A binder for this site has to satisfy two kinds of chemistry at once. An exposed β-strand edge offers backbone hydrogen bonds, while the helix beside it presents a phenylalanine among charged side chains, so nonpolar contact has to be made in very polar surroundings. The target is the C-terminal nickel-binding domain of a NikR-type protein from Thermofilum pendens, and the binder is an 86-residue minibinder. All structures and binding effects here are computed, and only experiments could confirm them.

Target sequence: MSLEQDKAETLTKLAEALGGDRSSLISMAVEEFLEEKFHLLPPHPCEGVLIVSYPPDREERVFKAAEEYKDYIVGKLHVHNAAGLCVEIIYVRADSSRIAELHSKMRMNRCKCRFVPSH

Starting binder: GKSKAEFRAMIRRGMASAIKRVKAGPPEARARVLFDERDDAWAFADEVSRNRSKEDPDYEVSATELLLERNEDGYYPVYFYVRKKQ

Modelled complex:
């Protein structure tokens, strides 16, 4: 696997600071990525937090996406941060396939979306 | 359900109350609005967020919190937080 030199150097410095090596850090990052993705793939009862960061001109699209899934939303928090971005924090409880659909809908241009399962 | 004009009036009243409290000391104050129906609470929360900077020249809504579980009195609460514009 090939990485840009500045990222490789940053990983080396981080590995040294944490008492490990770059290879173990990469393994940890891949494991975290796969846990997030595979947690959503097999259908199962699921709950957790969707965190959507977006510029204000995407607000109506984010609101529309959330409204389509409102029956699966326990609560949500809208914050307007100091950088001028909106952050939507949404606790969802649903079959994992529904959460994966909403997650995919929230990944629009210039929007960032993470799902953190509660298990 | 409730109209957008009704929601705007509710926002203005909650903002006016919260602004009085911010002027009295704390940098931020919370307003609460209660709804019988889940869909009204949802729509109101979105309306607050849409109009966060539009209801007062000196004050804004910094956050809007929607809880889709009934409280102990049987209502769906919406909270929003008001602070002086930066």
């Amino acid at each position: 696997m090939s990485l840009e030199q500045d990222k490789a150097e940053t990983l080396t410095k981080l590995a040294e600071a944490l008492g490990g090596d770059r290879s173990s850090l990469i393994s940890m990052a891949v494991e975290e990525f796969l846990e997030e993705k595979f947690h959503l793939l097999p259908p199962h009862p699921c709950e957790g937090v969707l965190i959507v960061s977006y510029p204000p001109d995407r607000e109506e699209r984010v609101f529309k996406a959330a409204e389509e899934y409102k029956d699966y939303i326990v609560g949500k928090l809208h914050v307007h941060n100091a950088a001028g971005l909106c952050v939507e924090i949404i606790y969802v409880r649903a079959d994992s396939s529904r959460i994966a659909e909403l997650h995919s809908k929230m990944r629009m241009n210039r929007c960032k979306c993470r799902f953190v399962p509660s298990h | 359900g409730k109209s957008k004009a009704e929601f705007r009036a509710m926002i203005r009243r909650g903002m006016a109350s919260a602004i009085k409290r911010v002027k009295a000391g704390p940098p931020e104050a919370r307003a609460r609005v209660l709804f019988d129906e889940r869909d009204d609470a949802w729509a109101f929360a979105d309306e607050v967020s849409r109009n966060r900077s539009k209801e007062d020249p000196d004050y804004e809504v910094s956050a809007t919190e929607l809880l889709l579980e009934r409280n102990e009195d049987g209502y769906y609460p919406v909270y929003f937080y008001v602070r002086k514009k930066q």

The binder's second strand runs along the target's edge, with binder S62, T64, L66 and L68 making backbone hydrogen bonds to target H80, H78, K76 and V74, respectively. Its second helix lays W42 against target A66, E67, K70, I73 and K76, and gathers D46, S49 and R50 around target F63. Salt bridges link binder R38, D39, D46, R50 and R52 to target D71, K70, K76, E60 and E59, in that order.

Each mutant carries a single substitution in the binder and is compared with the parent, the best design up to that point.

D to T at position 46 is predicted to be neutral. This helix aspartate touches target F63 and pairs with target K76. Threonine keeps the ring contact and gives up the salt bridge, while binder R83 gains a hydrogen bond to the backbone of target H80. The charge pair appears dispensable, at least with a small polar replacement. The starting design remains the parent.

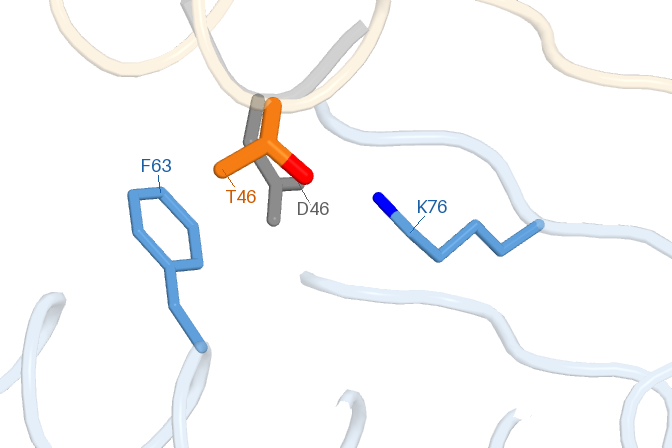
D to T at position 46 beside target F63 and K76, with the old side chain in gray, the new one in orange and target residues in blue. Each close-up shows one of several predicted models, with close polar atoms joined by dashes; only those that persist from model to model count as bonds in the text.

S to E at position 49, a turn further along the helix, ranks worse. Like serine, glutamate lies against target F63 and H78, and it adds a hydrogen bond to target H80. It also brings a negative charge close to target E59, and that repulsion probably outweighs the new bond.

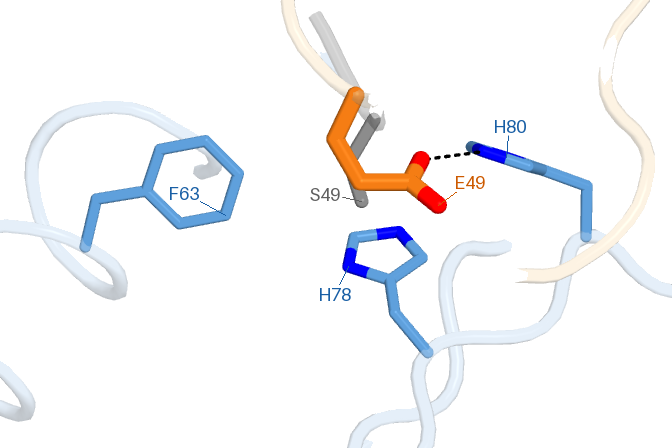
S to E at position 49, with target F63, H78 and H80.

Changing T to L at position 64, in the pairing strand, is predicted to destabilize the complex severely. The backbone hydrogen bond to target H78 survives, but the binder's helix loses contacts: W42 with target K76, D46 with target F63, and S49 with target H78. Binder D46 also ends up near the like charge of target E67. The larger leucine may be disturbing how the helix sits beside the strand.

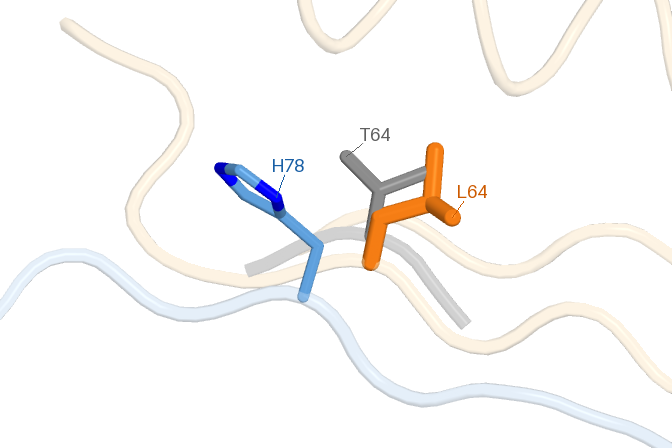
T to L at position 64, with target H78.

The mutant with L to E at position 66 ranks far worse. Both side chains rest against target K76, and both residues bond to its backbone. A glutamate beside a lysine looks attractive, yet no salt bridge forms between them, and further along the strand binder S62 loses its hydrogen bond to target H80. One plausible cost is partly burying a charge without a partner.

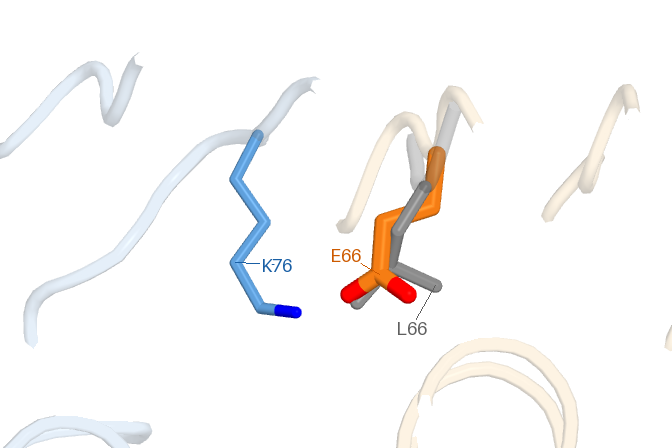
L to E at position 66, with target K76.

D to P at position 46 is predicted to impair binding. Proline still touches target F63 but cannot pair with target K76. Binder W42 shifts from that lysine toward F63, and binder S49 loses contact with the ring. Since threonine dropped the same salt bridge without penalty, the likelier cause is proline itself, which lacks the backbone NH that a helix relies on.

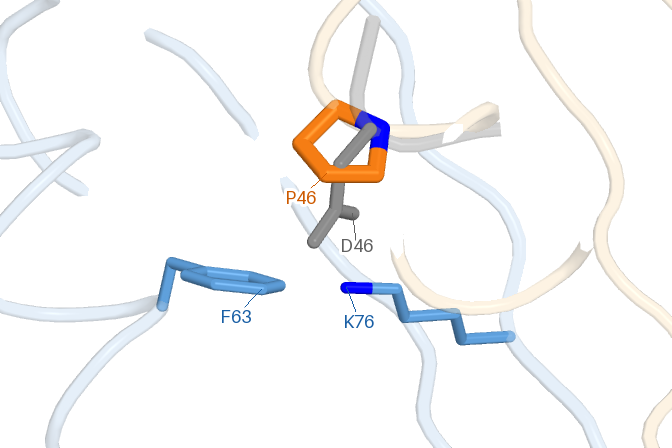
D to P at position 46, with target F63 and K76.

Replacing D with Q at position 39 is predicted to be deleterious. The aspartate, early in the helix, forms a salt bridge with target K70, whereas the uncharged glutamine only grazes that lysine. Nothing else at the interface changes appreciably, which suggests that this charge pair contributes.

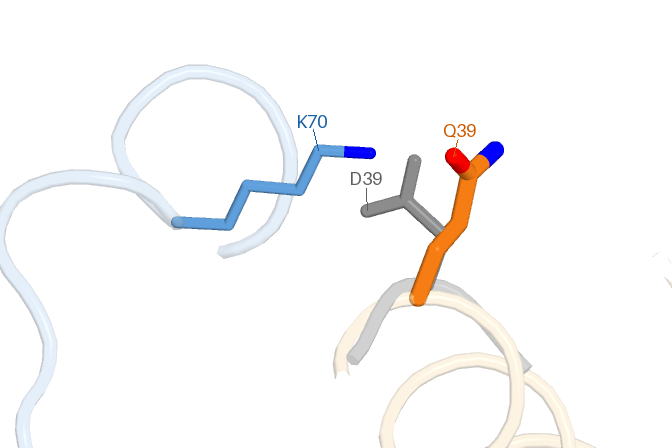
D to Q at position 39, with target K70.

Next door, R to N at position 38 leaves the ranking essentially unchanged. Arginine reaches the backbone of target K70 and I73 with hydrogen bonds and pairs with target D71, while the shorter asparagine holds no lasting contact. The contacts do not explain why so much can go at so little cost, though exposed polar interactions often gain little over contact with water. The parent keeps its arginine.

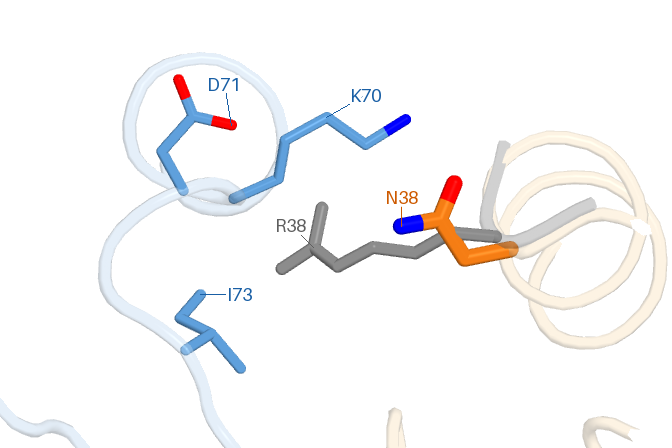
R to N at position 38, with target K70, D71 and I73.

R to Y at position 83, in the binder's third strand, is predicted to be neutral. The arginine merely brushes target H80, and tyrosine finds no consistent partner. There seems to be little to lose here, and the ring adds nothing.

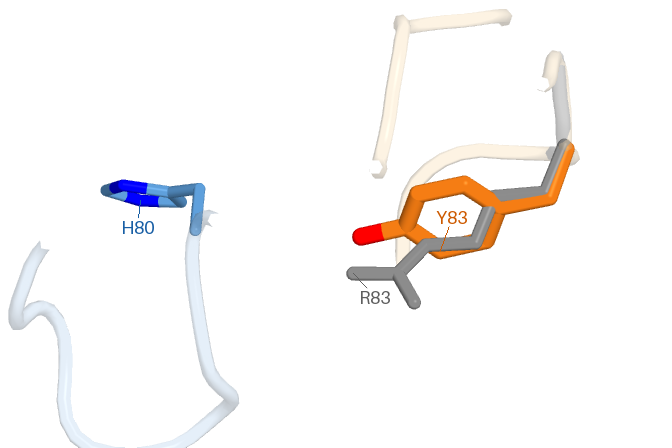
R to Y at position 83, with target H80.

L to A at position 66 is predicted to stabilize the complex. Alanine gives up leucine's side-chain contact with target K76 but preserves the backbone hydrogen bond. Nearby, binder L68 gains contact with target G75 and binder E69 pairs with target R93. Against that, binder R38 loses its bridge to target D71, and binder D46 comes near the like charge of target E88.

A small side chain may let this end of the strand settle more snugly, which would fit the poor showing of the long, charged glutamate. The E69 bridge is unlikely to be the whole explanation, because it also appears in the glutamate mutant and in the proline mutant at position 46. The alanine mutant becomes the parent.

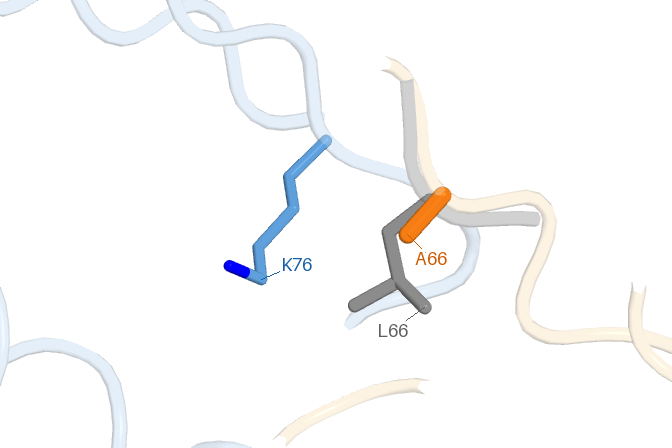
L to A at position 66, with target K76.

On this background, S to V at position 49 ranks better. Valine touches the same target residues as serine, F63 and H78, so the difference presumably lies in the quality of the contact. It offers both rings a compact nonpolar surface and, unlike glutamate, puts no charge near target E59. The parent now carries both A66 and V49.

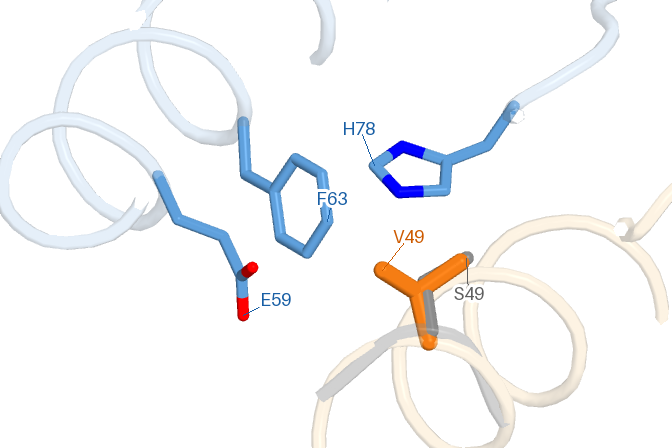
S to V at position 49, with target E59, F63 and H78.

With D to L at position 46, binding is predicted to be strongly impaired. Leucine might seem a natural partner for target F63, and it does touch the ring. However, the salt bridge to target K76 disappears, and binder R50 and L68 lose side-chain packing with target E60 and V74, respectively. Given the threonine result, missing charge alone is an unlikely explanation. A larger, wholly nonpolar group may fit poorly beside the lysine.

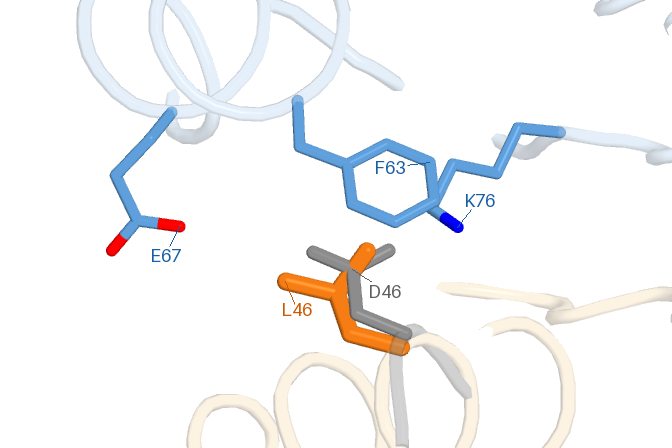
D to L at position 46, with target F63, E67 and K76.

The substitution of R to F at position 83 ranks level with the parent. As with tyrosine, the fleeting contact with target H80 goes and nothing stable replaces it. This position seems too peripheral for an aromatic ring to matter.

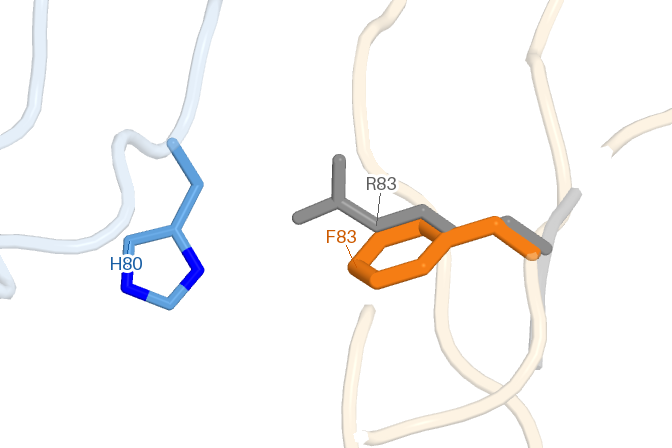
R to F at position 83, with target H80.

For E to Q at position 65, the predicted effect is neutral. Although it sits in the pairing strand, this residue only skims target K76 and L77, before and after the substitution. Its charge apparently does little work at the interface.

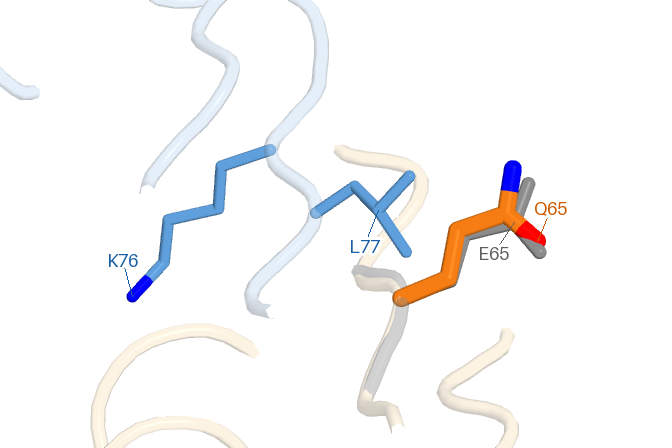
E to Q at position 65, with target K76 and L77.

A to I at position 63, in the same strand, is predicted to destabilize the complex. Alanine lies just within reach of target L77, H78 and V79. Isoleucine makes firm contact with L77, and binder E65 now meets that leucine too. The added contacts do not account for the outcome, though the extra bulk could be straining the strand pairing.

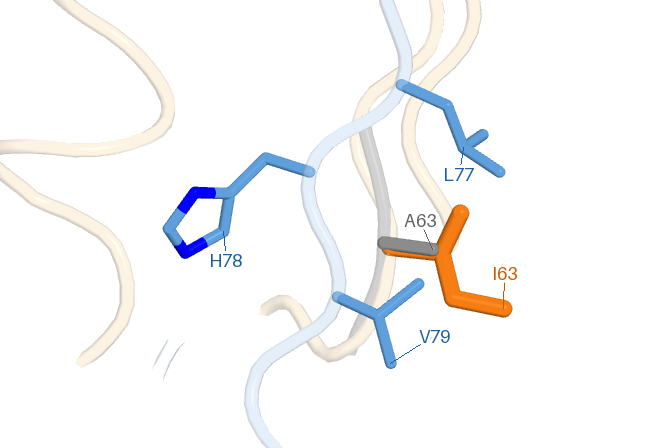
A to I at position 63, with target L77, H78 and V79.

D to I at position 46 ranks far worse. Isoleucine behaves much like leucine, keeping contact with target F63, losing the bridge to target K76 and disrupting the same packing by binder R50 and L68. Here R50 also comes away from F63. Threonine is similarly branched and was tolerated in the starting design, so size and lack of polarity are more plausible causes than branching.

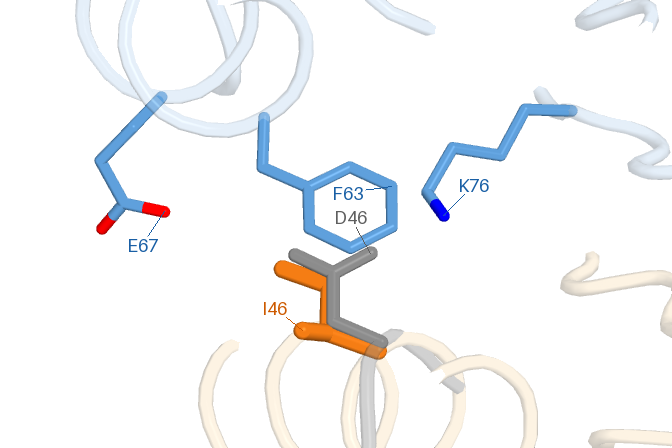
D to I at position 46, with target F63, E67 and K76.

Swapping E for S at position 60 is predicted to have no appreciable effect on binding. Neither residue at this spot in the binder's second strand keeps up a contact with the target, consistent with a position outside the working interface.

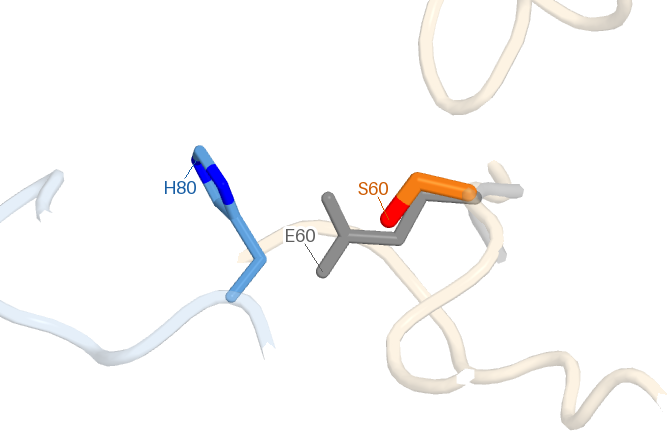
E to S at position 60, with target H80.

R to V at position 50 is predicted to be deleterious. This helix arginine lies along target F63 and E60 and forms a salt bridge with the glutamate. Valine retains only the F63 contact, and binder L68 loses touch with target I73. The side chain that suits position 49 probably lacks the reach and charge needed one residue later.

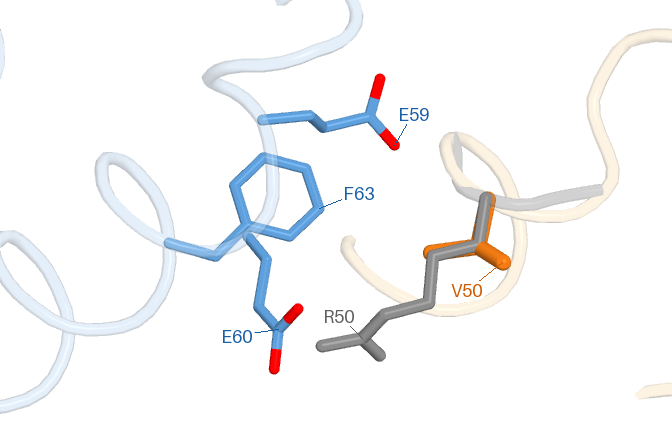
R to V at position 50, with target E59, E60 and F63.

The best design overall combines L to A at position 66 with S to V at position 49. It ranks far better than the starting design, and its interface is predicted with confidence.

Final binder: GKSKAEFRAMIRRGMASAIKRVKAGPPEARARVLFDERDDAWAFADEVVRNRSKEDPDYEVSATEALLERNEDGYYPVYFYVRKKQ

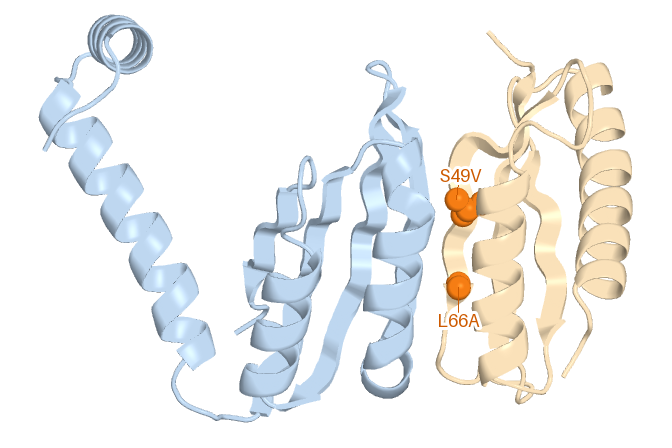
The final complex, with the target in pale blue, the binder in pale orange and the side chains that differ from the start as orange spheres.

For this target, the predictions favor a binder that pairs with the exposed strand using modest side chains. Binder T64, A66 and L68 supply backbone hydrogen bonds to target H78, K76 and V74. Alanine is preferred at position 66 over leucine and especially glutamate, and added bulk at 63 or 64 is best avoided, even when it makes new contacts.

On the helix, the predictions favor a compact nonpolar residue at position 49 against target F63 and H78, with no negative charge near target E59. Position 46 faces the same phenylalanine but calls for something small and polar, such as aspartate or threonine, rather than leucine, isoleucine or proline. An acid at 39 for target K70 and a long basic side chain at 50 for target E60 are worth keeping.

Binder W42 and L68 provide broad packing in the model, and R52 and E69 pair with target E59 and R93, though none of these positions was varied. Binder positions 38, 60, 65 and 83 tolerate the substitutions tried, with no predicted gain.